Design review of a nanobody against a CENP-V/GFA domain-containing protein

The target was a CENP-V/GFA domain-containing protein from leotiomyceta, possibly a single domain of it, with this sequence: MALTGSCMCGAIAYKSDSDAAITALCHCIDCQKWTGGAFTSNAVVAEDDFSVTKGSPKQYDVTGASGKINHHFFCGDCGSSLYTRLDVMPGKIIIKAGGLDNGKANLDNKINVEFYCRDRVSYLQAAEGAKQEHLFG

Its site combined strand surfaces, loops and the C-terminal tail, and was approached by this starting nanobody: DVQLVESGGGLVQAGGSLRLSCAASGFTFSDYFMYWGRQAPGKGREWVSGINLGGNDTAYASSVKGRFTISRDNAKNTLYLQMNNLKPEDTALYYCARRDWENFLEDYWGQGTQVTVSS

Backbone model:
């Protein structure tokens, strides 16, 4: 079990049997609005390795800038953002790193890629060594 | 297999225009973000312009903004770059690219089409 995580109140927990294949920040406006922060911090794992181990997240679907559906999963009790599933990325679960246990929110201090850098707030700098994408590619 | 074939390059005088095309096959074109890059002689690859799946969200490098327009026709599986007011600095091999979402750090690239802008 490589990753575990939970919501703020502990009602929902999940795991991944593998470590993140990709670590990413997404600066898009939907990510800002959904989290109330400047970006989302993400650990991308295979859906086959991922499971919810406690509770049942609520789901909110939105048509993203791509035209495909973005499925947002969160705790209905405390509002914590947990993970997303993107129809543009079938077979992947995008864990919101802030919920990860045991210091794993740090993503081992390595960000592979930043998406929607066009929308990065001006007070932040690019993460060292991360590939910079203006949009999702 | 994924194939991207660029066309429309050529020799043009400064201030002129060209329209590049990229014919895509081997994947569902409308499901992918696409972009144009370029590589001038002796230099690394430079990102030029990108476009979302539906074509309603676009982005441009500062060096080409206002002069170049990216577009796509999903019914014809074709990506376009309209280049206006060309400058000698725009001389490069232009290629289209698609993100490989199974390997986020790698892209599929075409062979490119040469654009040469003379003064």
């Amino acid at each position: 079990m490589a990753l575990t995580g939970s919501c703020m109140c502990g009602a929902i927990a999940y795991k991944s049997d593998s470590d993140a294949a990709i670590t990413a920040l997404c600066h898009c406006i939907d990510c800002q609005k959904w989290t109330g922060g400047a970006f989302t911090s993400n650990a991308v794992v295979a859906e086959d390795d991922f499971s919810v181990t406690k509770g049942s997240p609520k789901q909110y679907d939105v048509t993203g800038a791509s035209g495909k559906i973005n499925h947002h999963f969160f705790c209905g009790d405390c509002g914590s953002s947990l993970y997303t599933r993107l129809d543009v990325m079938p077979g992947k679960i995008i864990i919101k790193a802030g919920g990860l246990d045991n210091g794993k929110a740090n993503l081992d201090n390595k960000i592979n890629v930043e998406f929607y850098c066009r929308d990065r707030v001006s007070y932040l700098q690019a993460a060292e060594g991360a590939k910079q994408e203006h949009l999702f590619g | 297999d994924v194939q991207l074939v660029e066309s429309g390059g050529g020799l043009v005088q400064a201030g002129g225009s060209l329209r590049l095309s990229c014919a895509a096959s081997g994947f569902t074109f409308s499901d992918y973000f696409m972009y144009w890059g370029r590589q001038a002689p002796g230099k690394g690859r430079e990102w030029v312009s990108g476009i979302n799946l539906g074509g309603n969200d676009t982005a441009y490098a500062s060096s080409v903004k206002g002069r170049f327009t990216i577009s796509r026709d999903n019914a014809k599986n074709t990506l376009y770059l309209q280049m206006n007011n060309l400058k000698p600095e725009d001389t490069a091999l232009y290629y289209c690219a698609r993100r490989d979402w199974e390997n986020f750090l790698e892209d599929y690239w075409g062979q490119g089409t040469q654009v040469t802008v003379s003064s």

Numbering is sequential along each chain and follows no antibody scheme. All structures and outcomes were computed, with each effect judged from the predicted interface and nothing measured in a laboratory.

On the target, A65 to K68 offered backbone groups and a positive charge, while I22, V88, M89, P90, V113 and F115 provided nonpolar surface. The tail, K131 to G137, mixed charged and hydrophobic residues, and R118 projected from a helix.

In the starting binder, F33, W47 and A59 lay against that tail, N52 and L53 met the target's A65 to K68 stretch, and W101 and F104 covered nonpolar surface. Binder D31, D57, R99 and D107 formed salt bridges with target K68, R118, E133 and K131, respectively. Each mutant was compared with the parent sequence, meaning the best design at that point, and substitutions were carried forward only when computed binding went up.

With F33→W + T58→E, computed binding went down. F33 in CDR1 had rested against target S66, L135 and F136, whereas T58 in CDR2 only grazed target R118. The mutant could not be placed reliably on the target. A larger ring may have crowded the tail, but its effect could not be separated from that of the added charge.

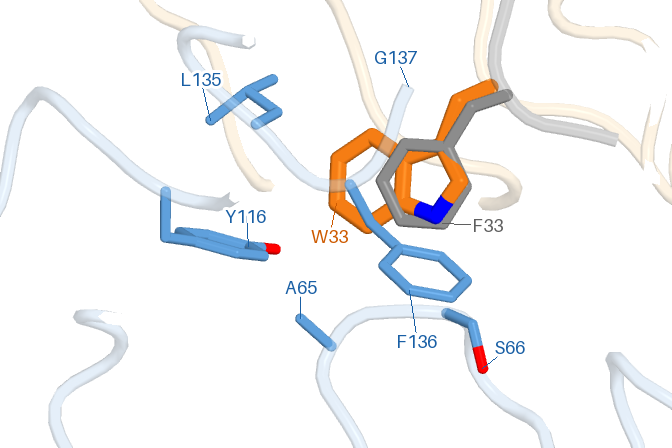
F33→W near target S66, L135 and F136, with the old side chain gray, the new one orange and target residues blue. Each close-up shows one of several predicted models, with close polar atoms joined by dashes; the description keeps to bonds found in a majority of the models.

F33→L + W101→L also lowered computed binding. It removed the aromatic rings that had met the target's tail and, from CDR3, target P90, and no dependable binding arrangement emerged. Leucine kept both positions nonpolar, suggesting that hydrophobicity alone was insufficient at one or both.

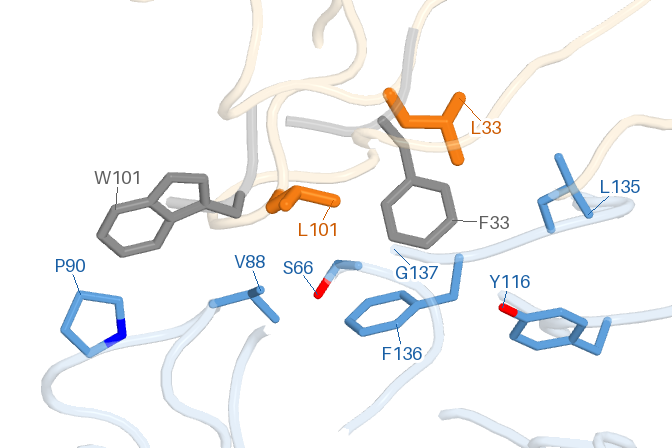
F33→L + W101→L beside target V88, P90, L135 and F136.

E106→L left computed binding about level. The CDR3 glutamate had made no consistent contact, and leucine merely brushed target K131. Binder W101 lost its packing against target P90 without an evident cost. The parent sequence was retained.

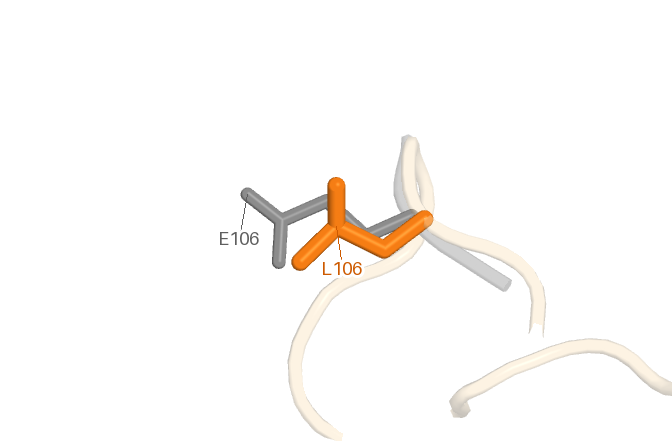
E106→L, with no target residue near enough to be drawn.

Computed binding fell with Y35→T + N52→I. Binder Y35 had lightly touched target G137, and N52 had hydrogen-bonded to the backbone of target A65. An isoleucine side chain cannot make that bond, which was a plausible cost, although the mutant's placement was too uncertain to show what either new residue did.

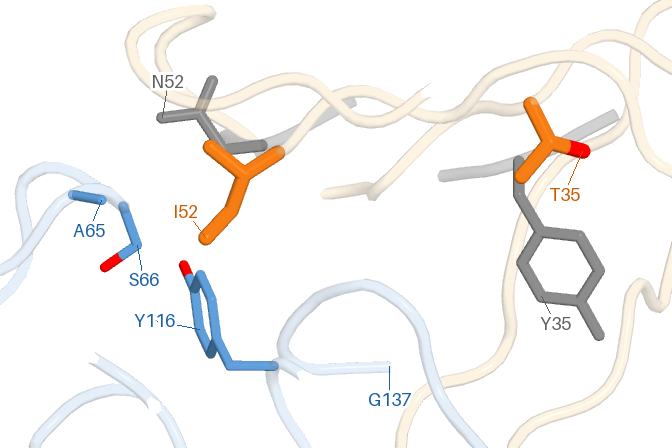
Y35→T + N52→I near target A65, S66 and G137.

T58→D + R99→E sent computed binding down. Binder T58 had been marginal to the interface, but R99 in CDR3 had paired with target E133 and lain against G137. Reversing its charge probably put like charges together at E133, despite the positive target K131 nearby. No reliable complex was predicted in which to check this.

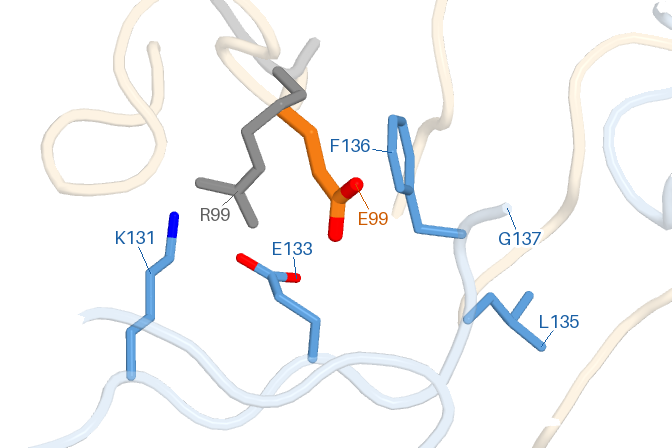
R99→E among target K131, E133 and G137.

With G54→P + R99→K, computed binding went up. Glycine in CDR2 had scarcely reached target S66, whereas proline settled against G67. Binder N52 gained packing on target S66, and L53 gained a backbone-to-backbone hydrogen bond with it. Lysine preserved the salt bridge to target E133 and the contact with G137. Proline restricts the backbone and may have held the loop in a suitable shape, though neither substitution was tested alone. Both entered the parent sequence.

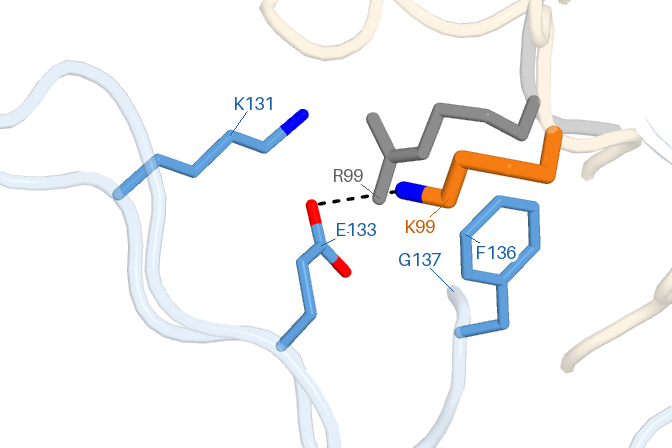
R99→K beside target K131, E133, F136 and G137.

P54→H + D57→Y drove computed binding far down. Histidine still touched target G67 and added a hydrogen bond to its backbone. Tyrosine lay against target A65 and L135, but replaced the salt bridge to R118 with a hydrogen bond. The added contacts apparently did not compensate for losing the charge pair, the proline's rigidity, or both.

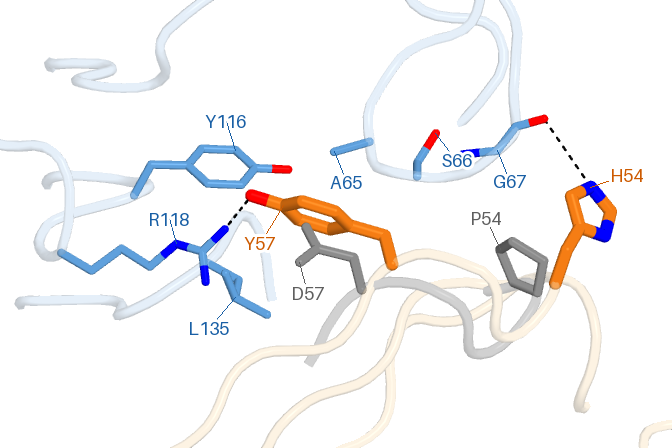
P54→H + D57→Y near target A65, G67, R118 and L135.

Computed binding dropped sharply for F33→N + L53→N. Binder position 33 exchanged its packing on target S66, L135 and F136 for a hydrogen bond to the F136 backbone. N53 touched target S66 but lacked leucine's backbone bond there and its contact with K68, while binder P54 shifted from target G67 to S66. Small polar side chains seemed a poor replacement for this nonpolar pair.

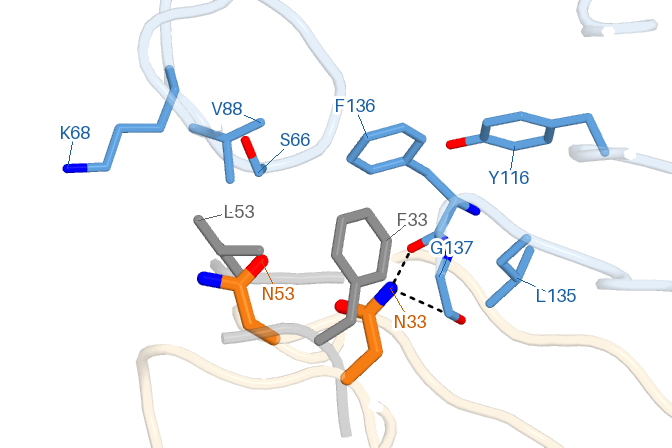
F33→N + L53→N with target S66, K68, L135 and F136.

D57→K + L105→Q brought computed binding down. Lysine touched target A65 but could not form the salt bridge to the similarly positive R118. In CDR3, glutamine lost leucine's packing on target K131, and neighboring binder F104 came away from target F136. Either substitution could have accounted for the decline.

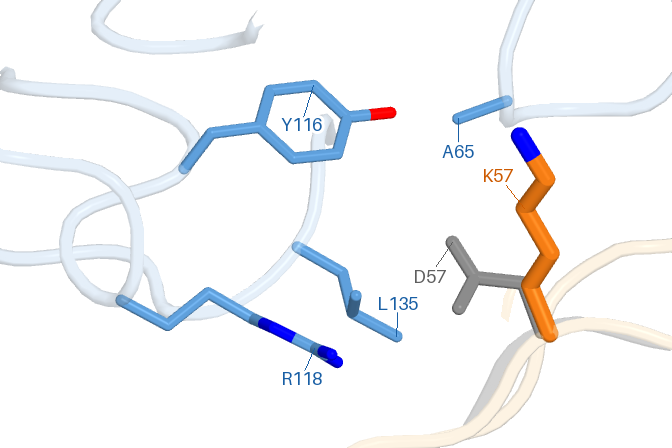
D57→K near target A65, Y116 and R118.

For P54→L + K99→R, computed binding went down steeply. Leucine only skimmed target G67, and binder N52 and L53 lost their respective packing and backbone bond with target S66. Binder F104 also lost a backbone hydrogen bond to target K131. Since arginine kept the salt bridge to target E133, the disturbed CDR2 loop seemed the likelier cause, although this was not isolated.

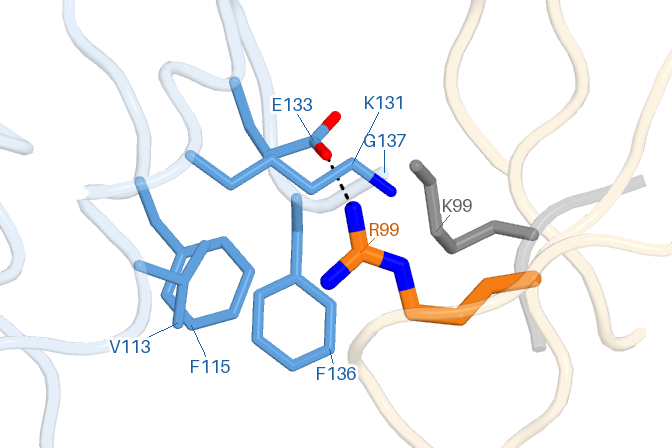
K99→R beside target K131, E133 and G137.

K99→Y + E102→Y reduced computed binding. Y99 touched and hydrogen-bonded to target E133 but offered no opposing charge. Y102 lay against target K92, which glutamate had hardly reached. Elsewhere, binder D57 gained a hydrogen bond to target Y116, and binder F104 left target F136. The result was consistent with a preference for a positive residue opposite target E133.

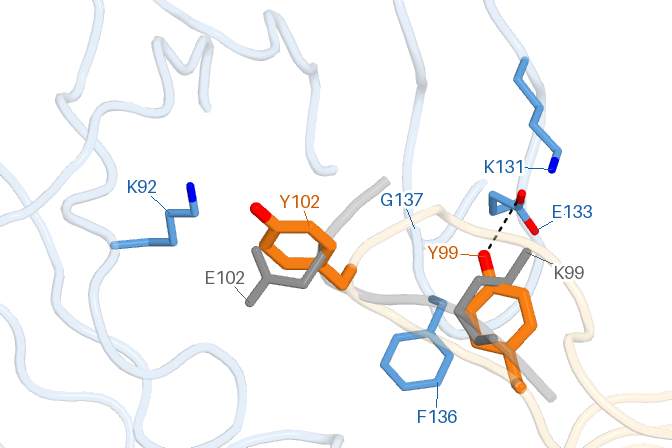
K99→Y + E102→Y near target K92, K131 and E133.

On its own, G50→Y took computed binding far down. The CDR2 glycine had only brushed target L135, while tyrosine pressed against both H134 and L135. These added contacts did not explain the loss. One possibility was that the target's tail needed the room glycine left open.

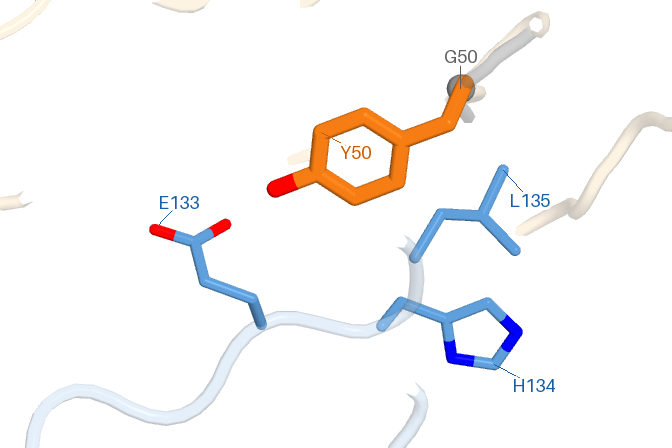
G50→Y beside target E133, H134 and L135.

Computed binding declined with A59→M + F104→D. Methionine extended alanine's contact with target L135 to R118 and H134. Aspartate, however, made no lasting contact where F104 had covered target I22, M89, F115 and F136 and formed a backbone hydrogen bond to K131. Burying a charge on such nonpolar surface is costly, which probably explained its withdrawal.

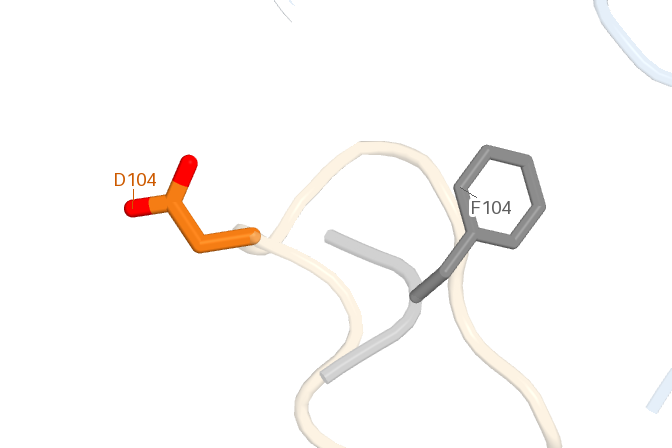
F104→D, with the old binder overlaid on the new pose and no target residue near enough to be drawn.

W101→F + F104→L raised computed binding. In the parent sequence W101 had touched target V88, and the smaller phenylalanine reached M89 and F136 as well. L104 kept target M89 and F115, binder L105 picked up target I22, and binder K99 moved from target G137 to F136. Smaller nonpolar side chains may together have let CDR3 fit more comfortably. Both substitutions were carried forward.

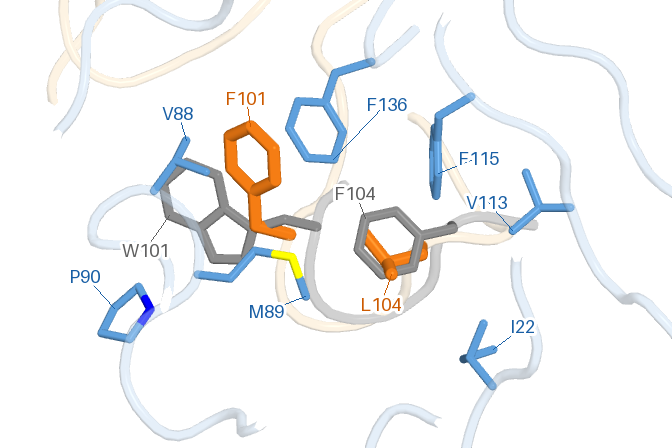
W101→F + F104→L among target I22, V88, M89, F115 and F136.

A large fall in computed binding followed L53→T + L105→E. Threonine still touched and hydrogen-bonded to target S66, but lost leucine's reach to K68 and V88. Binder L105 had covered target I22, N112 and V113 and made a backbone hydrogen bond to K131, whereas glutamate only grazed K131. Both loops gave up nonpolar packing, a likely reason for the loss.

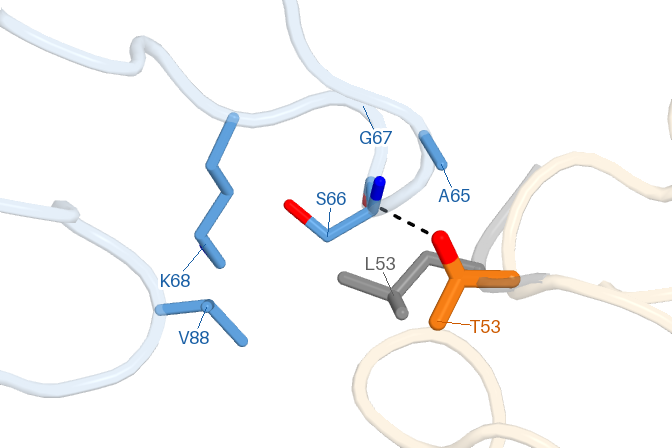
L53→T near target S66, K68 and V88.

Computed binding rose with F101→R. Phenylalanine had lain against target V88, M89 and F136, while arginine rested on P90, and binder K99 regained target G137. The contacts did not readily explain the gain. The acidic target D87 was nearby and might have favored a positive charge, but no salt bridge was seen. R101 joined the parent sequence.

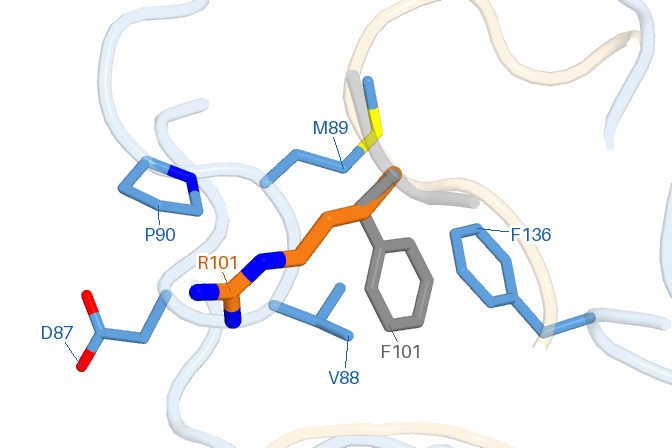
F101→R beside target D87, V88, M89 and P90.

G50→N + P54→L lowered computed binding greatly. Asparagine packed against target L135 and hydrogen-bonded to the G137 backbone, but binder F33, Y35 and W47 all lost their hold on that terminal residue. Leucine met target S66 in place of proline's contact with G67. Crowding at the tail and a looser CDR2 were both plausible causes.

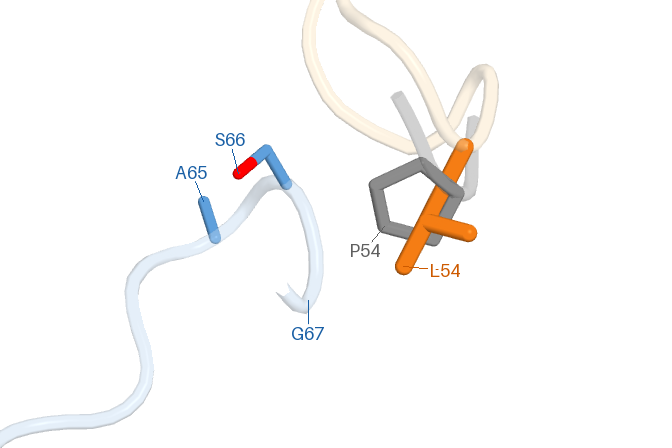
P54→L near target A65, S66 and G67.

The best design overall carried G54→P + R99→K + W101→R + F104→L relative to the start: DVQLVESGGGLVQAGGSLRLSCAASGFTFSDYFMYWGRQAPGKGREWVSGINLPGNDTAYASSVKGRFTISRDNAKNTLYLQMNNLKPEDTALYYCARKDRENLLEDYWGQGTQVTVSS

Its computed binding was far above that of the starting nanobody, although the interface was predicted with only moderate confidence.

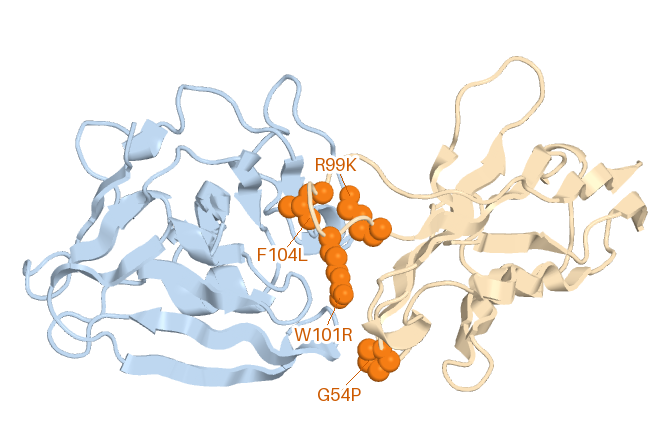
The whole final complex, with the target pale blue, the binder pale orange and side chains that differ from the start as orange spheres.

Taken together, the predictions favored a binder that held the target's tail and its A65 to K68 stretch while covering the nonpolar surface. At the tail, that meant binder F33, supported by Y35, W47 and A59, with glycine leaving room at position 50. Along the stretch, it meant hydrogen bonding from binder N52, hydrophobic reach from L53 and proline at 54. Leucines at binder 104 and 105 suited target I22, M89, V113 and F115, while arginine was preferred to phenylalanine at binder 101.

The favored charges were an acid at binder 57 for target R118 and lysine at binder 99 for target E133. Binder D31, E102 and D107 added modelled salt bridges to target K68, K92 and K131, though their individual worth was untested. The predictions argued against bulk at binder 50, replacing F33 or P54, neutralizing or reversing the charges at 57 and 99, and putting polar side chains at 53, 104 or 105. Most of these preferences came from paired substitutions and were less certain than those isolated at 50 and 101.